The binder covers a mostly helical patch on a biliverdin-producing heme oxygenase from Erythrobacteraceae. Two helical stretches and the loop between them form the middle of this surface, where nonpolar side chains lie among charged ones.

Target sequence: MSESLEPDRSKERRRQTLRLHLRGATAALHDRLDTAMRPPEDWRARGEYVRFLTTQYEARVPIEKWLFENAPEELTPPEQSPLLAHDIAALGAQLPARRVEFALKDKGDASMLGAAWVLAGSSLGNRAMLHDMRRVLPDQNQWPAAFLSSTAMTEFWQGLRPALEAPASVHDEELAEQAARQIFDHFLAVADAMRPQDRVEQTQ

The binder is a 112-residue nanobody, which starts as: EVQLVESGGGLVQAGGSLRLSCVASGITKRLGAMAWYRQPPGNERDWVATIGSGDIFYADSVKGRFTVSRDNAKNTLYLQMNSLEPEDTATYYCWDHMRDIWGQGTLVTVSS

Modelled complex:
């Protein structure tokens, strides 16, 4: 009978892709983040859309800066925060100050891949949200949508697939999972910090 | 110590064209997303265009007339401005979003 410790888990994991491992290990955080970063309940409410965009901007800027400076180019996600900056400004709202810092605990490629996985996956709902928004708003009152309409993450995701759809060592799985958890926790912390204060309405 | 320097501005008649350049120096890796803004006399800076990792976006007022591009080997951003109108008169700035730095600007004057 194998030990209940670590060798048997290694054998079972060799048949599981890195992506499936990450999904399983972070499912609870993903659920919490979906709730915290939910889209506007009413797309017609400018203030809710501004809050949604501002929360995304606050969360993404420090992560994008850190990955741009530290990750290999093929693991650096395309920047979404400049698109968010445009959309926020076009709504007449103020960009938040760049006060929040971010850094991964580990700078290895497995960690970069785990962080990249979370960010690439964050765009999965954007086209559906764009469709919902355009369906509800009249043509003459559509909100700016550079962030929701961007397709840059699709190519980035395709570039990650060879590594994500392969098994990884136990050590690399742990590093990727730790990095993914750091990204989720960062988004959650930003979302929590902005909920009470984010209800400030903005005029056109 | 990254610096951005715009050039190519000047006086042009309505209907004319100009090509602006923004040269980045001190780059140790690569340029990230970049943007063009403009500041008309007596007014605030207005967004003109953004070029990112695979997307390009333009302000409605310049779509079809202006084209942004870049040469990553030279760390240079370009703005080709065609069919210029007097309301395009402004100082044009480039912005490196990731580093949050601006150039000093280049003046474009479009006379009627």
């Amino acid at each position: 009978m194998s030990e209940s410790l670590e060798p048997d888990r290694s054998k079972e994991r060799r048949r599981q892709t890195l992506r499936l491992h990450l999904r399983g290990a972070t499912a609870a955080l993903h659920d919490r983040l979906d709730t915290a970063m939910r889209p506007p309940e009413d797309w017609r409410a400018r203030g809710e859309y501004v809050r949604f965009l501002t929360t995304q901007y606050e969360a993404r800027v420090p992560i994008e800066k850190w990955l741009f400076e530290n990750a290999p180019e093929e693991l650096t996600p395309p920047e979404q925060s400049p698109l968010l900056a445009h959309d926020i400004a076009a709504l007449g709202a103020q960009l938040p100050a760049r006060r929040v810092e971010f850094a991964l605990k580990d700078k290895g490629d497995a960690s970069m891949l785990g962080a990249a996985w979370v960010l690439a996956g964050s765009s999965l709902g954007n086209r559906a949200m764009l469709h919902d928004m355009r369906r509800v708003l009249p043509d003459q009152n559509q909100w700016p949508a550079a962030f929701l309409s961007s397709t840059a993450m699709t190519e980035f995701w395709q570039g990650l697939r060879p590594a994500l759809e392969a098994p990884a060592s136990v050590h690399d799985e742990e590093l990727a999972e730790q990095a993914a958890r750091q990204i989720f926790d960062h988004f959650l912390a930003v979302a929590d910090a902005m909920r009470p204060q984010d209800r400030v309405e903005q005029t056109q | 110590e990254v610096q951005l320097v715009e050039s190519g501005g000047g006086l042009v008649q309505a209907g004319g064209s100009l090509r602006l350049s923004c040269v980045a120096s001190g780059i140790t890796k690569r340029l990230g997303a970049m943007a063009w803004y403009r500041q008309p006399p007596g007014n605030e800076r207005d967004w003109v265009a953004t070029i990112g990792s695979g997307d390009i976006f333009y302000a409605d007022s310049v779509k079809g007339r202006f084209t942004v591009s870049r040469d990553n080997a030279k760390n240079t951003l370009y703005l080709q401005m065609n069919s210029l109108e007097p309301e395009d008169t402004a100082t044009y700035y480039c912005w490196d979003h990731m580093r949050d730095i601006w150039g000093q600007g280049t003046l474009v004057t479009v006379s009627s």

Nothing here has been measured, since every structure and every effect on binding is a computed prediction. Residues are numbered sequentially along each chain, not by an antibody scheme. Each variant is made from the current lead, the best design so far, and compared with it.

## Variant 1: A33R/H97L

Binder A33, in CDR1, rests against target P82 and hydrogen-bonds through its backbone to E79. Binder H97, in CDR3, lies on target S81 and P82 and hydrogen-bonds to target Y57 and R98. Modeling suggests that, upon A33R/H97L, the binder loses much of its affinity, so the starting design stays.

The variant has no reliable placement on the target. Arginine may be too large for alanine's space, and leucine cannot make histidine's side-chain hydrogen bonds, but the two effects cannot be separated.

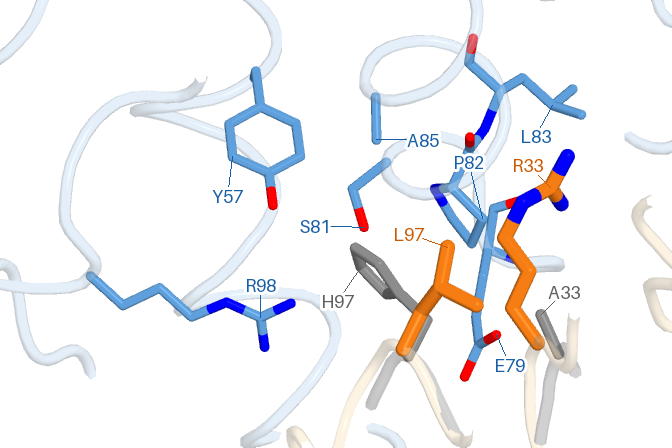
A33R/H97L laid onto the earlier design's pose near target Y57, E79, P82 and R98, with old side chains gray, new ones orange and target residues blue. Each close-up shows one of several predicted models, with close polar atoms joined by dashes; some don't hold up in repeat predictions, and the text doesn't count them.

## Variant 2: R30W/M98Q

Binder R30, in CDR1, leans on target F68, while binder M98, in CDR3, contacts target E64, K65, F68 and E79. Engineered into the current lead, R30W/M98Q is predicted to loosen binding sharply and is discarded.

Again the complex is too uncertain to read contacts from. Polar glutamine may suit methionine's site poorly, or rigid tryptophan may not fit where arginine does.

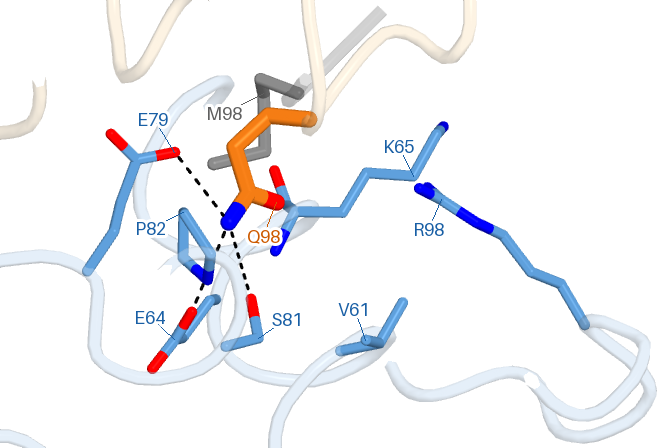
M98Q among target E64, K65, E79 and R98.

## Variant 3: R99Y

Binder R99, in CDR3, only grazes target F68. R99Y yields a binder expected to grip the target more firmly, and it becomes the current lead.

Y99 lies against target K65 and hydrogen-bonds to E69, while binder K29 gains a hydrogen bond to the backbone of target A71. The ring may settle this edge of the interface in the present design, though the gain need not come from its own contacts.

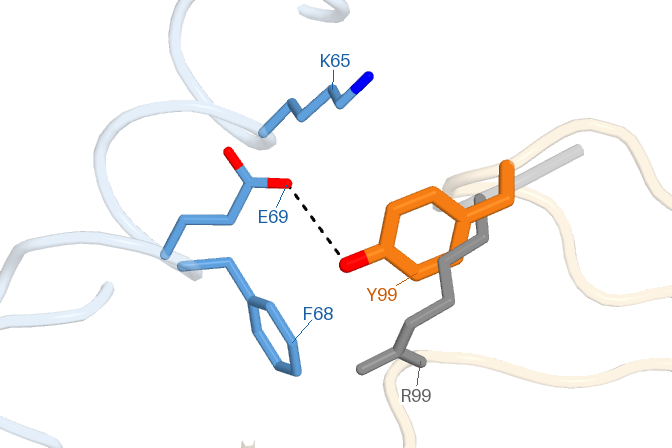
R99Y beside target K65, F68 and E69.

## Variant 4: D55Y

Binder D55 touches target S150 and hydrogen-bonds to it. A CDR2 swap from acidic to aromatic, D55Y strengthens predicted binding and is carried forward.

Y55 now rests on target L83, and binder F57 reaches target H86. Some contacts disappear, including the hydrogen bond from binder H97 to target R98. Covering leucine is plausibly worth more than the bond to S150, for which water competes.

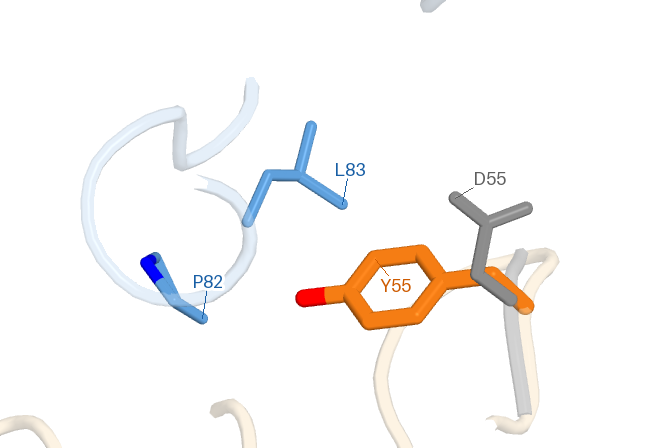
D55Y near target P82 and L83, with the old binder laid onto the new pose.

## Variant 5: R30H/Y55T

Binder R30 and Y55 sit against target F68 and L83, respectively. The R30H/Y55T change is predicted to hurt binding badly, and the current lead stands.

H30 still meets F68, whereas T55 hardly reaches L83. Losing arginine's length and charge, placing a small polar group beside leucine, or both could be responsible.

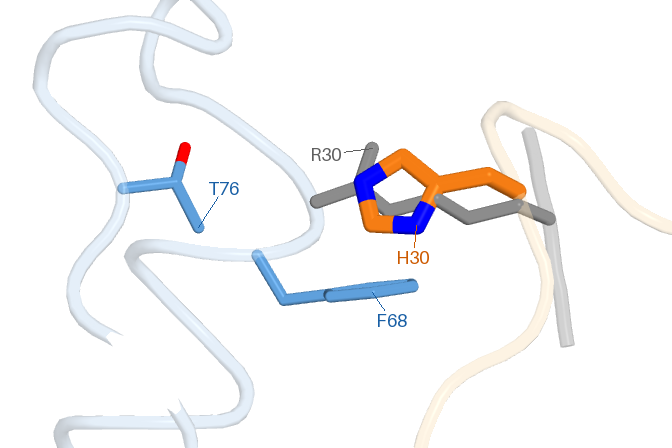
R30H next to target F68 and T76.

## Variant 6: Y55Q

Here only binder Y55, which covers target L83, is replaced. Modeling suggests that the binder loses affinity upon Y55Q, so tyrosine stays.

Q55 trades L83 for a hydrogen bond to target S150, much as aspartate had, and binder S53 gains one to the backbone of target E79. A polar link from this side chain to S150 appears to be a poor exchange for nonpolar contact.

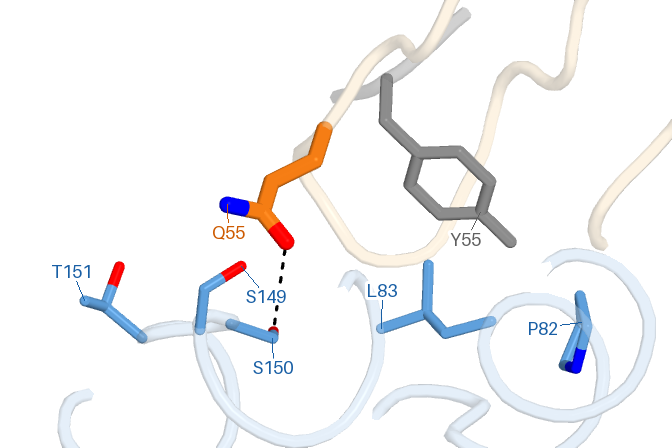
Y55Q with target P82, L83 and S150.

## Variant 7: H97F/M98W

Binder H97 contacts target Y57, S81 and P82, with a hydrogen bond to that tyrosine. Binder M98 lies against target K65, F68 and E79. Built into the current lead, H97F/M98W tightens computed binding, and both mutations are kept.

F97 retains histidine's packing without the bond to target Y57. W98 spreads across target V61, E64, K65, F68, S81 and P82 and hydrogen-bonds to E79. Binder R30 gains hydrogen bonds to target T76 and the F68 backbone, and binder Y55 to E79. Tryptophan probably fills the site more fully while offering its ring NH to glutamate, although this pair alone cannot apportion the credit.

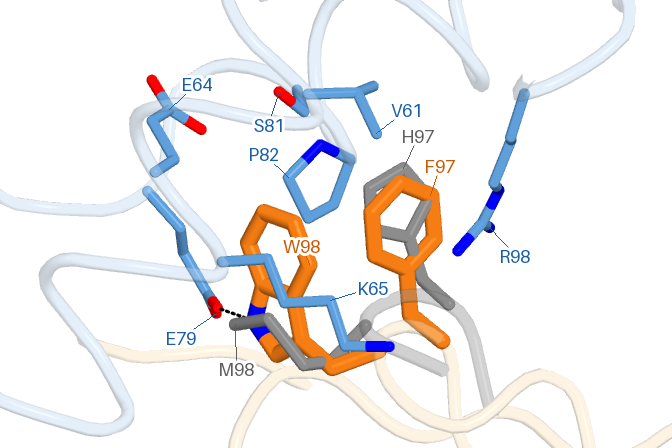
H97F/M98W amid target V61, K65, E79, S81 and P82.

## Variant 8: Y55N/F57H

In CDR2, binder Y55 touches target L83 and hydrogen-bonds to E79, while binder F57 covers target L83, H86 and A146. Y55N/F57H yields a binder predicted to grip far less firmly, and it is set aside.

N55 keeps L83 and hydrogen-bonds to target S150 and the E79 backbone. H57 keeps L83 and A146 but loses H86. Polar groups must shed water to cover this largely nonpolar patch, and the new bonds probably fail to repay that cost.

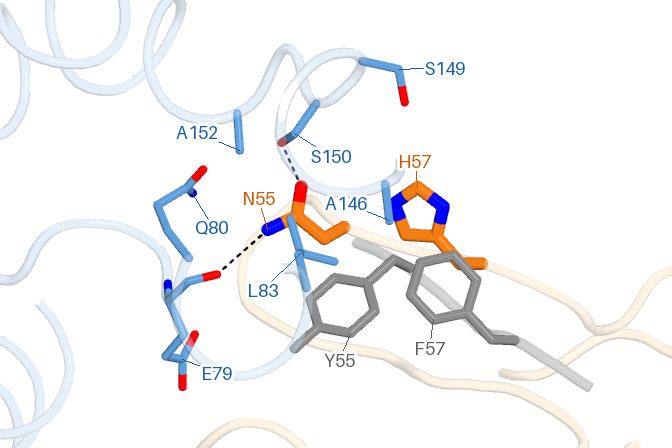
Y55N/F57H facing target E79, L83, A146 and S150.

## Variant 9: F57Y

Binder F57 presses its ring against target L83, H86 and A146. Adding just a hydroxyl, F57Y weakens binding in the model and is not adopted.

The new tyrosine hydrogen-bonds to the A146 backbone but leaves H86, and binder Y55 and W98 lose their bonds to the side chain of target E79. Accommodating the hydroxyl may shift the binder away from more useful contacts.

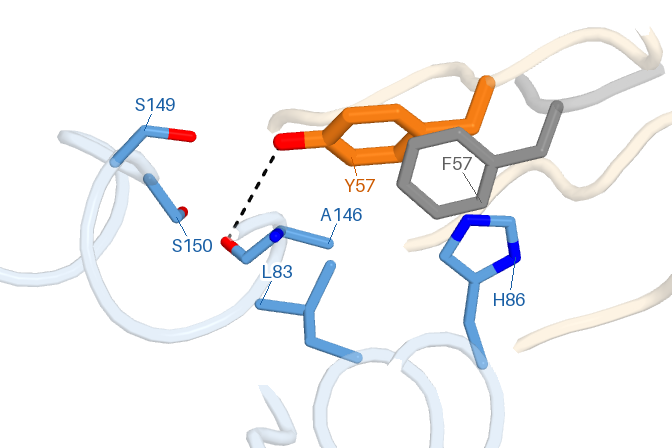
F57Y alongside target L83, H86 and A146.

## Variant 10: Y99R

In the current lead, binder Y99 merely brushes target E69. The Y99R change, which restores the original residue, is predicted to be roughly neutral for binding, so Y99 remains.

R99 makes only glancing contact with target F68, while binder K29 and R30 gain hydrogen bonds to the target backbone. Tyrosine's earlier advantage thus seems to depend on the surrounding design.

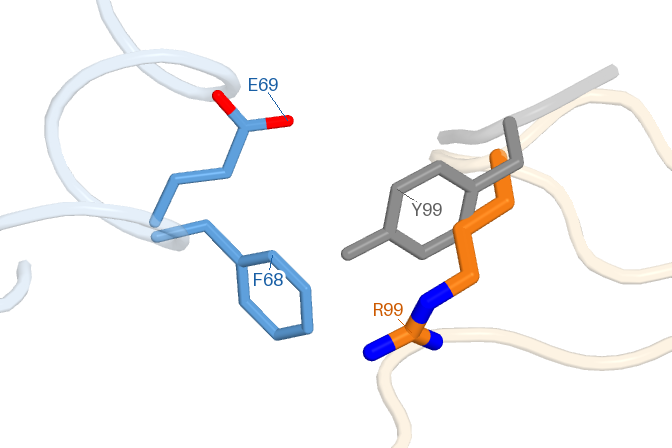
Y99R near target F68 and E69.

## Variant 11: Y55G/F57L

Binder Y55 bonds to target E79 and shares L83 with binder F57, which also meets target H86 and A146. Modeling suggests that the binder gains affinity upon Y55G/F57L, making this the current lead.

G55 has no lasting target contact, while L57 keeps phenylalanine's partners. Binder S53 gains contact with target P78 and a hydrogen bond to the E79 backbone, and binder R30 bonds to the backbone of target A71. Less bulk and glycine's flexibility may let CDR2 settle better, though neither mutation is tested alone.

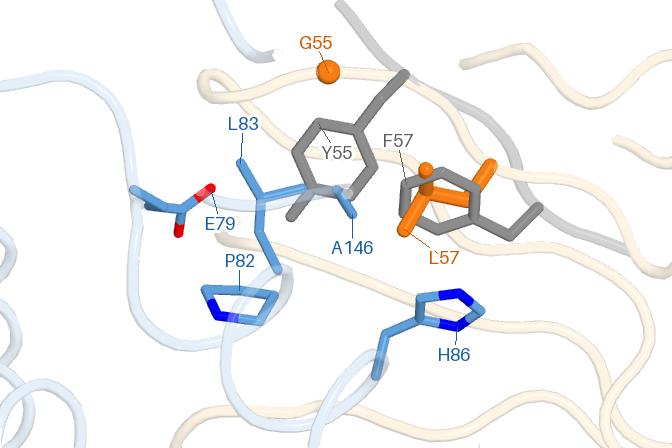
Y55G/F57L against target E79, L83, H86 and A146.

## Variant 12: F97S

Binder F97 lies over target S81, P82 and A85, and its backbone bonds to target R98. Introduced into the current lead, F97S is expected to loosen binding greatly and is dropped.

S97 only skims target E79. Its neighbors suffer too, with binder W98 losing target V61 and S81, and binder Y99 losing K65. The ring likely both covers the target and braces CDR3.

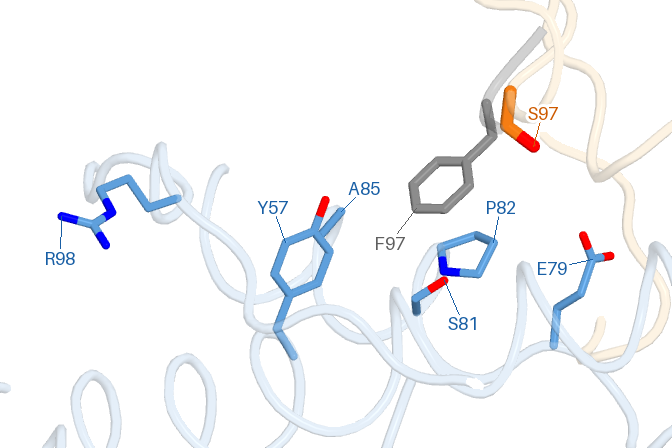
F97S with target S81, P82, A85 and R98.

## Variant 13: W98M

Binder W98 touches target V61, E64, K65, F68 and S81 and hydrogen-bonds to target E79 and R98. W98M yields a binder modeled as gripping less firmly, so tryptophan is retained.

Methionine keeps only K65 and F68, and binder F97 loses its backbone bond to target R98. This reversal isolates position 98, supporting the idea that tryptophan's breadth and ring NH matter in their own right.

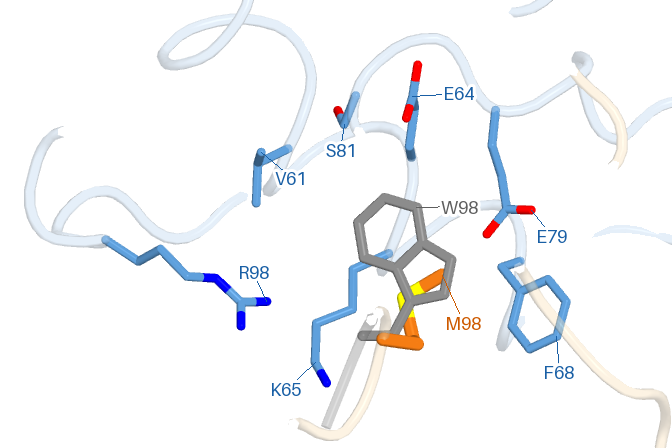
W98M among target V61, K65, F68 and E79.

## Variant 14: Y99D

Binder Y99 now rests on target K65 and hydrogen-bonds to E69. A switch from aromatic to acidic, Y99D leaves predicted binding about as it is, and the current lead is unchanged.

D99 forms a salt bridge with K65, while binder W98 loses target F68. The gains and losses may cancel, or this position may simply contribute little by now.

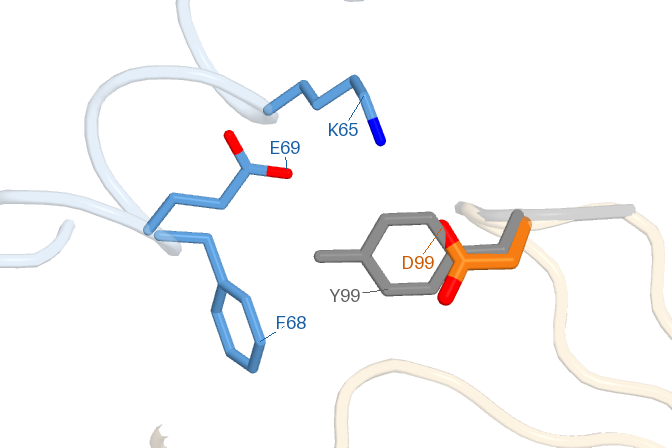
Y99D beside target K65, F68 and E69.

## Variant 15: S53T

Binder S53, in CDR2, touches target P78 and hydrogen-bonds to both the backbone and side chain of E79. The S53T change is computed to be about neutral for binding, and serine stays.

T53 makes the same contacts, presumably because it keeps the hydroxyl and there is room for its extra methyl group.

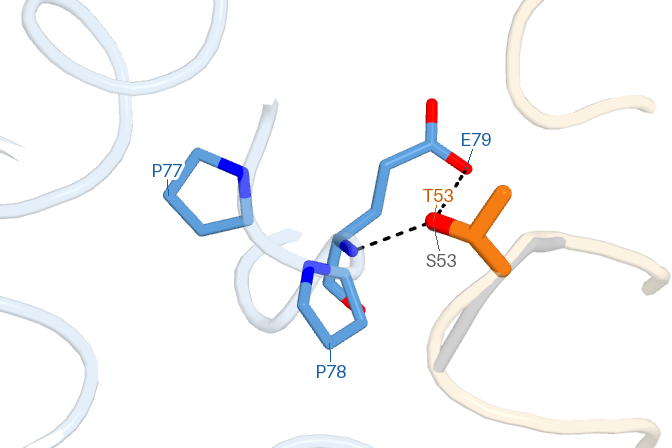
S53T next to target P77, P78 and E79.

## The resulting design

The best design carries Y55G/F57L/H97F/M98W/R99Y. It is predicted to bind far better than the starting nanobody, and its interface is modeled with confidence.

Final sequence: EVQLVESGGGLVQAGGSLRLSCVASGITKRLGAMAWYRQPPGNERDWVATIGSGGILYADSVKGRFTVSRDNAKNTLYLQMNSLEPEDTATYYCWDFWYDIWGQGTLVTVSS

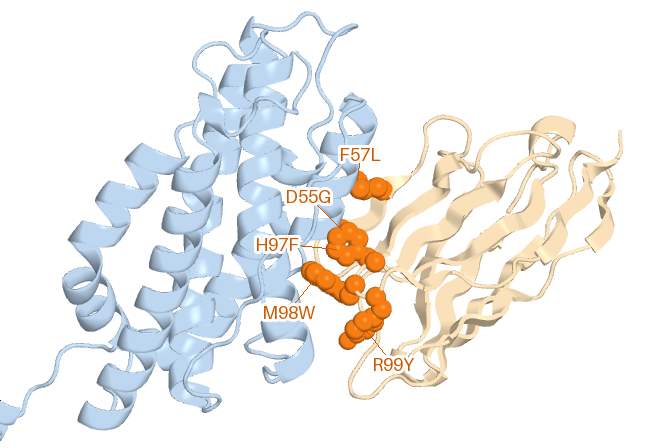
The whole final complex, with the target pale blue, the binder pale orange and side chains that differ from the start as orange spheres.

The predictions favor an aromatic core in CDR3, with phenylalanine at binder position 97 over target S81, P82 and A85, and tryptophan at 98 reaching from target V61 and F68 to E79. In CDR2 they favor a nonpolar side chain at 57 against target L83, H86 and A146, best seen as leucine paired with glycine at 55. Serine or threonine at 53 serves to hydrogen-bond with target E79.

The favored design also keeps binder R30 by target F68 and T76, small A33 against P82, and framework W47 on H86. The evidence is thinner here, since R30 and A33 change only alongside other mutations and W47 is never varied. Binder position 99 accepts tyrosine, arginine or aspartate in the later designs.

The predictions argue against shrinking the aromatic residues at 97 and 98, putting polar groups at 57, or aiming a polar side chain from 55 at target S150. On this surface, a new hydrogen bond seldom appears to make up for lost nonpolar packing.